# Mutating a nanobody against YjbR

The target is the YjbR protein from Paracoccus: MSDVSPAAGALDGARAAWDCLQSVALPAGWRRDLTENGFIQHDLRFYHGDDWMFSAVMNQGWVLWYSRRPAIRAGLVDPAAMLDAFPDARWKDKGEVKLRLSDESQAQAVWDWTMGR

The starting nanobody, numbered sequentially along its chain, is: ELQLVESGGGLVQAGGSLTVSCAASGRTISDFITGWSRQAPGKERELVAVIFVNGAIYYADTVKGRFTISRDNAKNTLYLQMNSLKPEDTAMYYCAAKDEDELLYDYWGQGTQVTVSG

The predicted pose of the binder on its target:
């Protein structure tokens, strides 16, 4: 199937952010899976065991980095601290946090901030 | 919340033309990535055409050159003009939308049947 994807026509910075998150080294017990369900979905999901901790969602202008409740409950992400460290981060209704990543530097920074702690 | 309703499906002879429409309500359709998918009986759903928020348009190879997607923001309506129809285009056609700032939620219409005979 040579169909359209969100990566078609994506800006170079957004593609570089995606490539960065696709290639970061994972700690033991973690895995990363691409999910392409639904309408034009291109979602790289990060799991620790059975817990879906983060997503990197491909868009044309950015990668949406999404920190889910399991990551927050595990202490990998303090939402208030993330909002301080990344001014473009935004709250979600359930206490989750989303952040637009527009280049490789931003992708590496949020990964190092999250996983290097 | 965004609601999507398709219309305009029907029976058409091979080589003919048909336009299907998707009326949106609740939210402004131009704020979303929008497009059309189709599903034939016993087949997986396939993406047909997309308009991204920035206006970029992409088509599946199987329909490129024959189908035209468009959007009328004043009517909050998405269109798919289908020309040179083939029996292989027979499917249920679904309007869909995705918010770029959301993780999971896609919006889907109920579908409109297009049947190409001959």
């Amino acid at each position: 199937m040579s169909d359209v994807s969100p990566a078609a026509g994506a800006l170079d910075g957004a593609r570089a952010a995606w490539d960065c998150l696709q290639s970061v080294a994972l700690p033991a017990g973690w895995r990363r899976d691409l999910t392409e369900n639904g309408f034009i979905q291109h979602d790289l999901r990060f799991y620790h065991g059975d817990d879906w901790m983060f997503s990197a969602v491909m868009n044309q202008g950015w990668v949406l980095w999404y920190s889910r409740r399991p990551a927050i409950r595990a202490g990998l992400v303090d939402p208030a601290a993330m909002l301080d460290a990344f001014p473009d981060a935004r709250w979600k209704d359930k206490g989750e946090v989303k952040l637009r990543l527009s280049d490789e530097s931003q992708a590496q920074a949020v990964w190092d901030w999250t996983m290097g702690r | 919340e965004l609601q999507l309703v398709e219309s305009g499906g029907g029976l058409v002879q091979a080589g003919g033309s048909l336009t299907v429409s998707c009326a949106a309500s609740g939210r402004t359709i131009s704020d979303f990535i929008t497009g059309w998918s189709r599903q034939a009986p016993g087949k997986e759903r396939e993406l047909v055409a997309v308009i991204f928020v920035n206006g970029a348009i992409y088509y599946a190879d199987t329909v490129k050159g024959r189908f035209t997607i468009s959007r009328d923001n004043a009517k909050n309506t998405l269109y798919l003009q289908m020309n040179s129809l083939k029996p292989e285009d027979t499917a249920m056609y679904y309007c869909a939308a995705k918010d770029e700032d959301e993780l999971l939620y896609d919006y889907w219409g109920q579908g409109t049947q297009v049947t190409v005979s001959g």

All structures and binding outcomes described here are computed predictions, and none has been measured.

## G to M at position 35

What happens when G35, in the binder's CDR1, becomes M?

The mutation is expected to reduce affinity sharply. G35 only grazes target F39, and with M35 the binder cannot be placed reliably. Glycine has no side chain, so there may be no room here for a long one. The starting design remains the incumbent, meaning the best design so far.

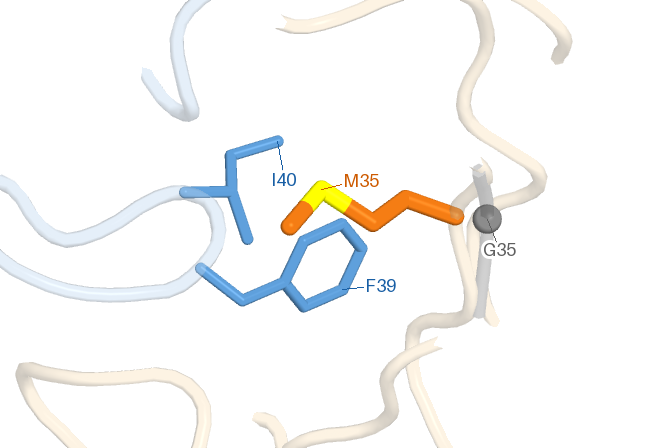
G to M at position 35 is overlaid on the earlier pose near target F39 and I40, with the old side chain gray, the new one orange and target residues blue. Here and below, any dashes link polar atoms that lie close in one sampled model; the description keeps to bonds found in a majority of the models.

## I to L at position 29, L to G at position 104

How does the binder fare with L29 in CDR1 and G104 in CDR3?

Predicted affinity stays about the same, and neither mutation is kept. Position 29 has no stable partner either way. L104 rests against target W52, whereas G104 merely brushes target Q41. Binder K98 gains packing against target Q41 and hydrogen bonds to target N59 and the M58 backbone, which may offset the loss.

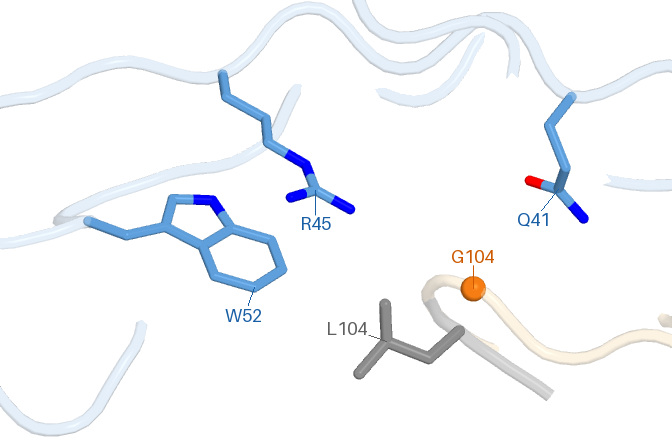
L to G at position 104 appears with target Q41, R45 and W52.

## T to N at position 34, D to N at position 101

What if asparagine replaces both T34 in CDR1 and D101 in CDR3?

This variant is expected to reduce affinity greatly and is dropped. T34 lightly touches target F39, while D101 forms a salt bridge with target R100 and a backbone hydrogen bond to target K98. The variant has no dependable pose. Losing the negative charge is a plausible cause, though N34 could also contribute.

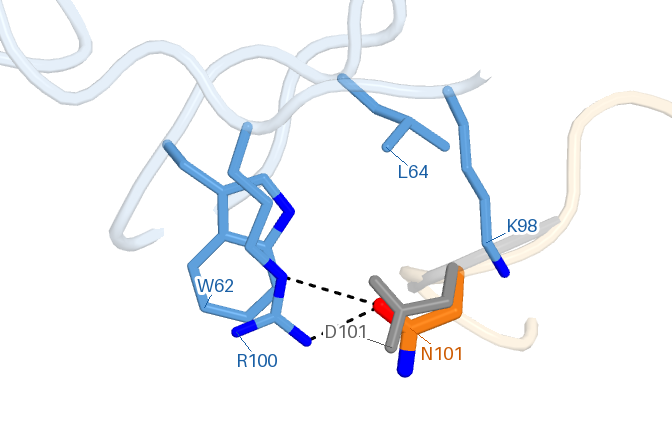
D to N at position 101 is shown with target W62, L64, K98 and R100.

## Y to E at position 59, L to W at position 103

What comes of pairing E59 in CDR2 with W103 in CDR3?

A large reduction in affinity is expected, so the incumbent stands. Y59 hardly reaches target V4, but L103 nestles against target W52, Y66 and R68. After the mutations, no convincing complex emerges. Tryptophan may be too bulky for that site, although its effect cannot be separated from that of E59.

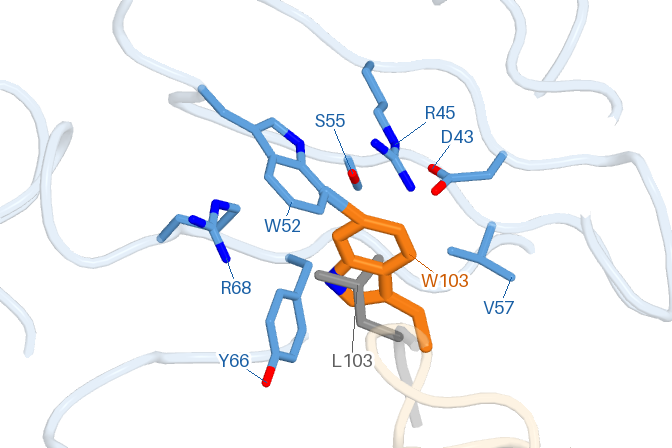
L to W at position 103 is drawn among target residues including W52, Y66 and R68.

## D to Y at position 106

How does tyrosine compare with aspartate at position 106 of CDR3?

It is expected to reduce affinity and is not retained. D106 lies against target G38 and F39 and hydrogen-bonds to the F39 backbone. Y106 instead bonds to target N37 and H42 and packs against both and F39, while binder S37 gains a bond to the target G38 backbone. The new contacts apparently do not make up for the original arrangement.

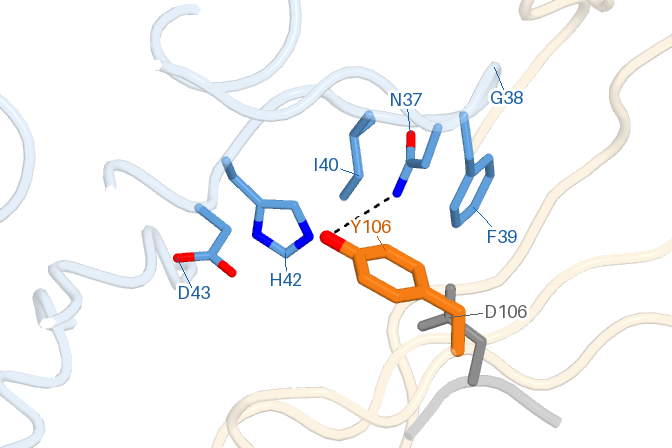
D to Y at position 106 is seen beside target N37, G38, F39 and H42.

## I to T at position 33, F to Y at position 52

What do hydroxyl-bearing T33 in CDR1 and Y52 in CDR2 do together?

They are expected to leave affinity much as it is, and the incumbent stays. Position 33 contacts the target only faintly in both designs. Position 52 keeps target Q60 but trades P6 and I40 for G9. Binder L47 moves from target V4 to I40, and binder K98 gains hydrogen bonds to the target I40 and M58 backbones. These exchanges seem to balance.

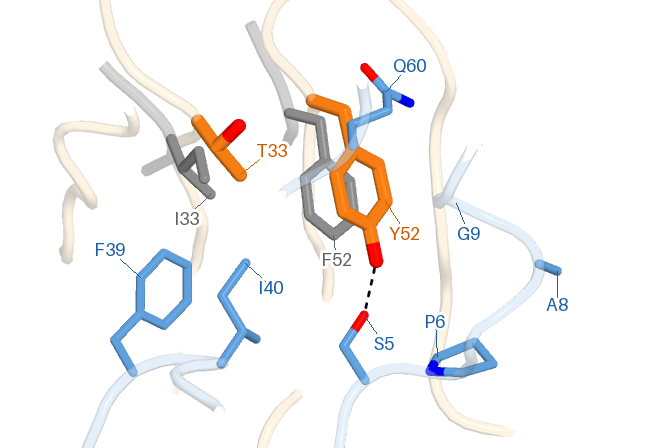
I to T at position 33 and F to Y at position 52 appear with target P6, G9, F39, I40 and Q60.

## I to N at position 33, Y to P at position 105

What follows from placing N33 in CDR1 and P105 in CDR3?

The pair is expected to enhance affinity, and this variant becomes the incumbent. Where I33 only skims the target, N33 hydrogen-bonds to the backbone of target F39. P105 packs against that same residue, whereas Y105 has no lasting contact.

The pose also shifts. Binder L47 leaves target V4 for G38, binder F52 leaves target P6 and gains F39 and Q41, and binder V50 loses target I40. A better fit around the F39 loop may explain the gain, but neither mutation can be credited alone.

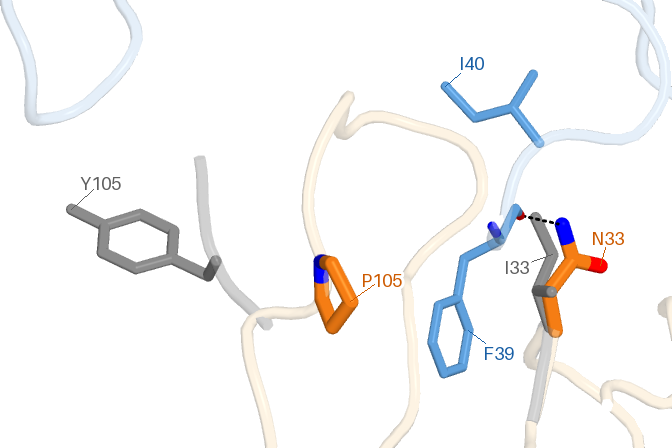
I to N at position 33 and Y to P at position 105 are shown near target F39 and I40, with the old binder overlaid on the new pose.

## F to Y at position 52

What does Y52 do by itself in the shifted pose?

Here it is expected to enhance affinity, and it is carried forward. The ring keeps the packing of F52 against target F39, I40 and Q41, and adds a hydrogen bond to the target G38 backbone, presumably through its hydroxyl. That bond is absent from the earlier variant with T33, which suggests that the hydroxyl's value depends on the pose.

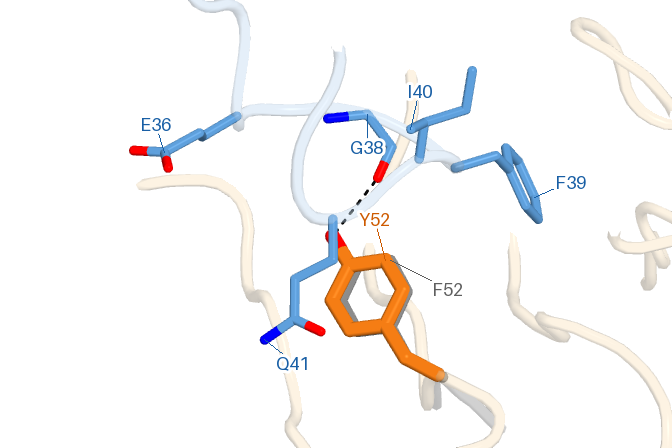
F to Y at position 52 is drawn with target G38, F39, I40 and Q41.

## D to E at position 99, L to D at position 104

Does it matter if CDR3 takes E99 and D104?

Together they are expected to enhance affinity, and both join the incumbent. Neither position holds a steady contact before or after, as L104 no longer rests on target W52 in this pose. Binder D101 gains packing against target L64. An indirect effect on loop shape or charge is possible, but the contacts do not settle the cause.

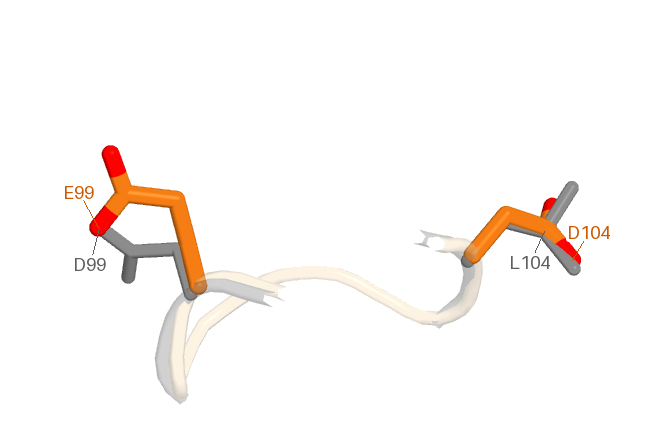
D to E at position 99 and L to D at position 104 are shown with no target residue close enough to draw.

## Y to W at position 52

How does a larger aromatic, W52, fare in CDR2?

It is expected to reduce affinity substantially, so Y52 stays. The binder's W52 still bonds to the target G38 backbone and lies against target I40 and Q41, but it loses target F39. Binder D101 also loses target L64. The larger ring may fit the loop poorly enough to disturb other parts of the interface.

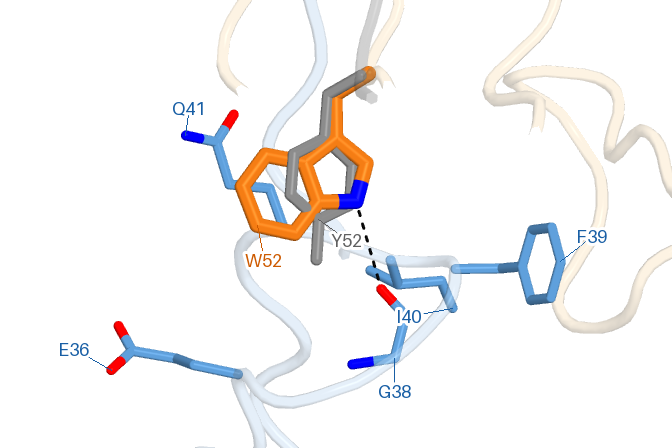
Y to W at position 52 appears beside target G38, F39, I40 and Q41.

## D to M at position 101

What if hydrophobic M replaces acidic D101 in CDR3?

A steep reduction in affinity is expected, and D101 is retained. The aspartate hydrogen-bonds to target W62, packs against target L64, makes a backbone hydrogen bond to target K98 and pairs its charge with target R100. With M101, no reliable pose is found. This isolated mutation suggests that the site needs polar and charged interactions that methionine cannot supply.

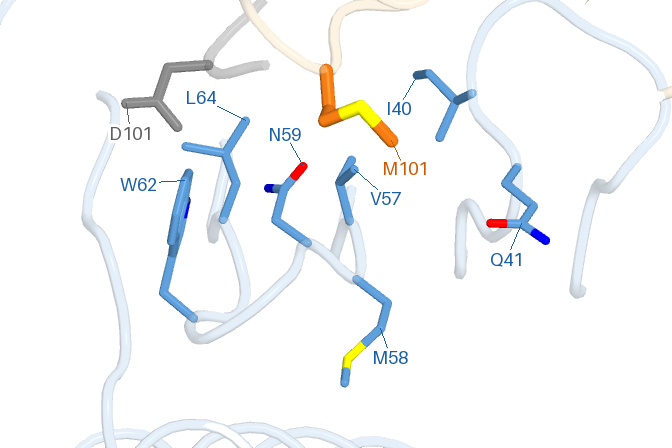
D to M at position 101 is overlaid on the earlier pose, near target residues including N59, W62 and L64.

## Y to F at position 52

What happens when position 52 returns to F?

The reversal is expected to reduce affinity, leaving the incumbent in place. F52 preserves the packing against target F39, I40 and Q41, but the hydrogen bond to the target G38 backbone disappears. Because the side chains differ only by a hydroxyl, this supports that bond as the source of tyrosine's advantage over phenylalanine.

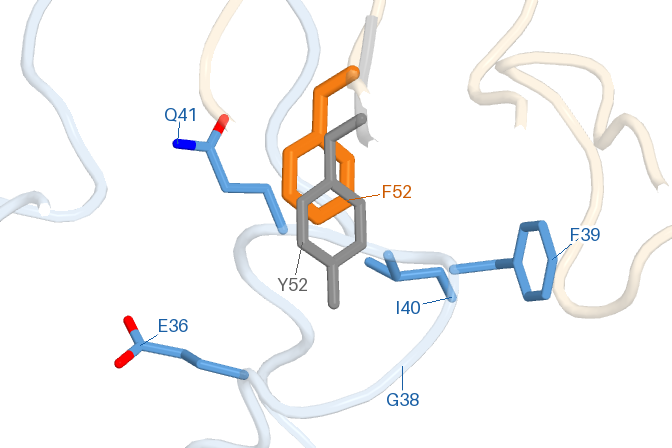
Y to F at position 52 is seen with target G38, F39, I40 and Q41.

## N to H at position 33, L to I at position 103

How does the binder respond to H33 in CDR1 and I103 in CDR3?

The combination is expected to reduce affinity severely and is discarded. H33 loses the bond to the target F39 backbone. L103 reaches target I40, W52, S55, Y66 and R68, but I103, which branches nearer its backbone, keeps only I40 and Y66. Binder Y52, N54 and E100 also lose their packing against target I40, Q60 and W62, respectively. Either mutation could be responsible.

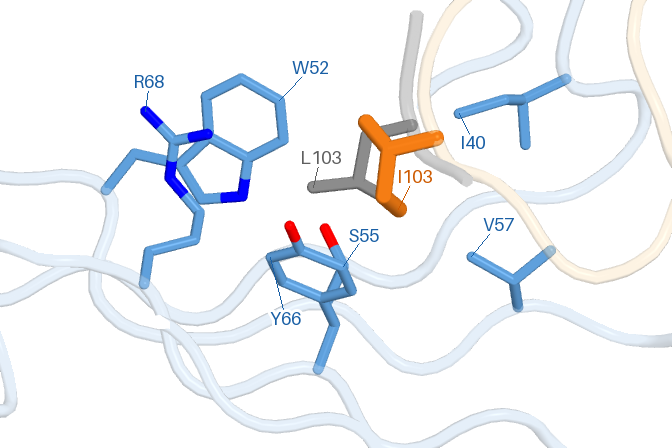
L to I at position 103 is drawn among target I40, W52, S55, Y66 and R68.

## D to S at position 31

What is the effect of exchanging D31 in CDR1 for neutral S?

Essentially no change in affinity is expected, and the incumbent keeps D31. Neither residue engages the target consistently, so this charge appears to matter little, in contrast to the aspartate at binder position 101.

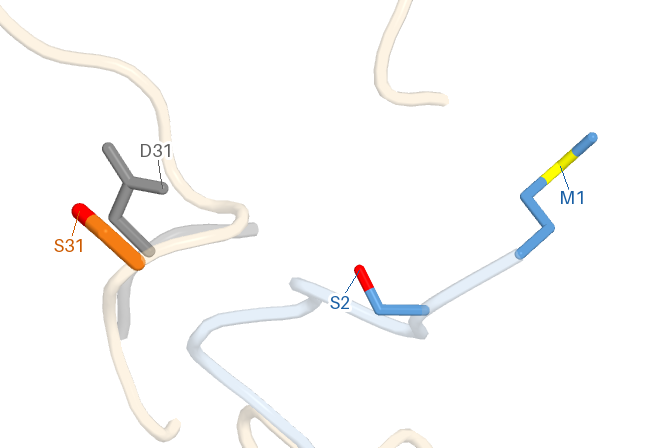
D to S at position 31 appears with target M1 and S2.

## V to I at position 50, A to T at position 56

What do two slightly larger residues, I50 and T56, do in CDR2?

They are expected to reduce affinity by a wide margin, and neither is adopted. I50 adds target G38 to the F39 contact made by V50, and T56 turns a glancing contact with target Q41 into a hydrogen bond. Binder N54 loses its packing against target Q60. Crowding is conceivable, but these contacts do not explain so large a decline.

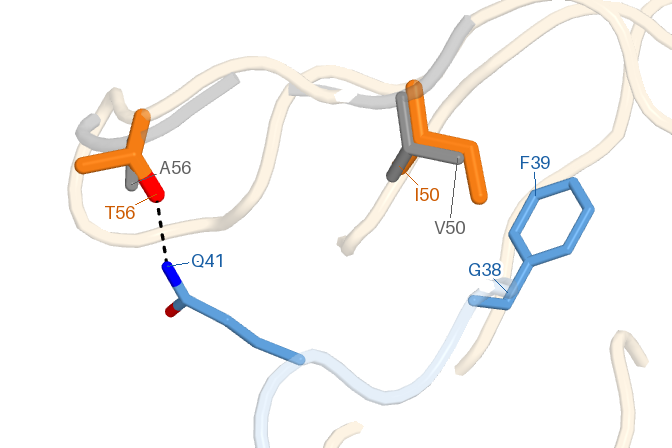
V to I at position 50 and A to T at position 56 are shown with target G38, F39 and Q41.

## V to L at position 53, L to M at position 103

Where does combining L53 in CDR2 with M103 in CDR3 lead?

Affinity is expected to be greatly reduced, so the incumbent holds. Position 53 loses its faint contact with target Q60. M103 keeps target I40, S55 and Y66 and adds V57, but gives up W52 and R68.

Elsewhere, binder Y52 and Y58 pick up target E36, and binder E100 bonds to the target Q60 backbone. Binder N54, Y58 and D101 lose target Q60, N37 and L64, respectively. Methionine may match the site less well than leucine, though L53 could share the blame.

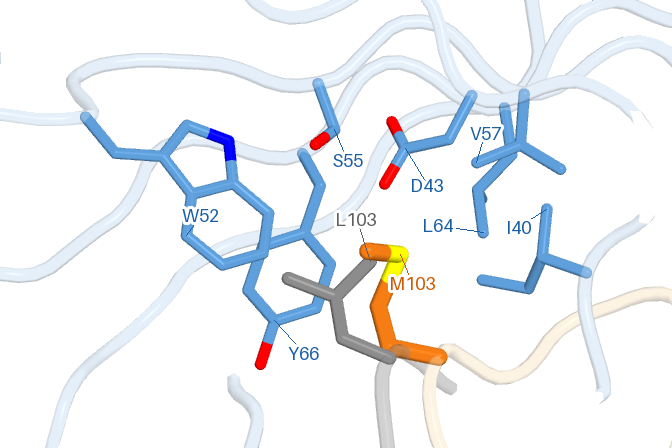
L to M at position 103 is seen among target I40, W52, S55, V57 and Y66.

## R to L at position 27, Y to H at position 52

What if CDR1 takes L27 while CDR2 takes H52?

This variant is expected to reduce affinity and is set aside. Position 27 has no stable contact in either form. H52 keeps the bond to the target G38 backbone and the packing against target F39, I40 and Q41, while binder V50 and Y58 gain target G38. The contacts leave the decline unexplained, and it could stem from either mutation.

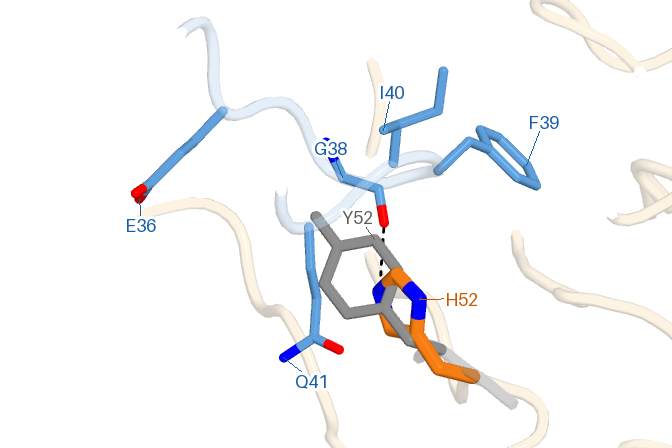
Y to H at position 52 is drawn beside target G38, F39, I40 and Q41.

## V to I at position 50, D to Q at position 101

How does I50 in CDR2 fare alongside Q101 in CDR3?

The pair is expected to reduce affinity drastically and is not kept. In the incumbent, V50 rests on target F39 and D101 forms its salt bridge with target R100. The variant cannot be positioned with confidence. Loss of the charge would fit the results with N101 and M101, but I50 also appears in another poor variant, so the cause is uncertain.

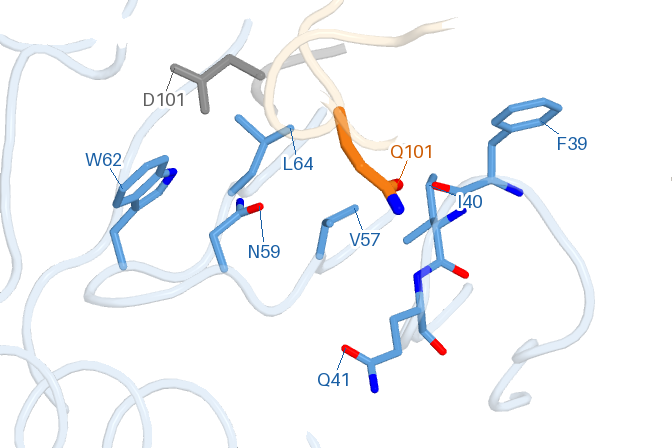
D to Q at position 101 is overlaid on the earlier pose, near target residues including N59, W62 and L64.

## What does YjbR want from a binder?

The best design overall is: ELQLVESGGGLVQAGGSLTVSCAASGRTISDFNTGWSRQAPGKERELVAVIYVNGAIYYADTVKGRFTISRDNAKNTLYLQMNSLKPEDTAMYYCAAKEEDELDPDYWGQGTQVTVSG

It carries I to N at position 33, F to Y at position 52, D to E at position 99, L to D at position 104 and Y to P at position 105. Together these are expected to enhance affinity greatly over the start, and the interface is predicted with confidence.

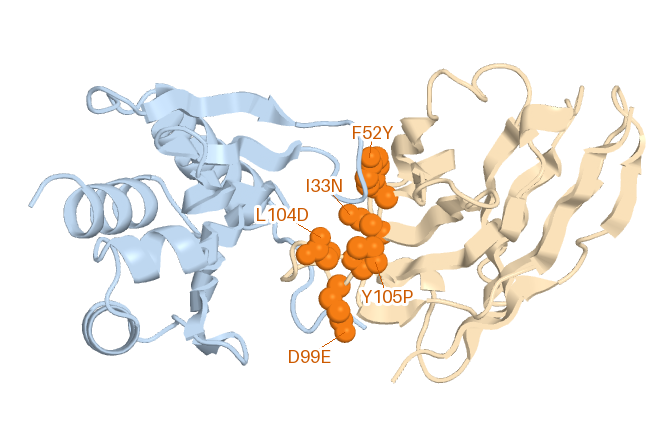
The whole final complex shows the target in pale blue and the binder in pale orange, with side chains that differ from the start as orange spheres.

The predictions favor a binder that surrounds the target loop from G38 to Q41. Binder L47, V50, Y52, A96, K98 and P105 pack around target F39, while N33 and Y52 hydrogen-bond to the loop's backbone. In this pose, tyrosine at position 52 does better than phenylalanine or tryptophan.

Against the target's strands, they favor an acidic CDR3 with a well-fitted leucine. Binder D101 pairs with target R100, binder E102 with target K92 and K98, and binder L103 sits against target I40, W52, S55, Y66 and R68. Binder E99 and D104 are favored as a pair despite lacking steady contacts.

The predictions argue against methionine at binder positions 35 and 101 and tryptophan at 52. Less certainly, because the mutations come in pairs, they also disfavor amides at 101, isoleucine at 50, histidine at 33 or 52, and replacing L103. Added contacts alone do not ensure higher predicted affinity, especially when they displace existing ones.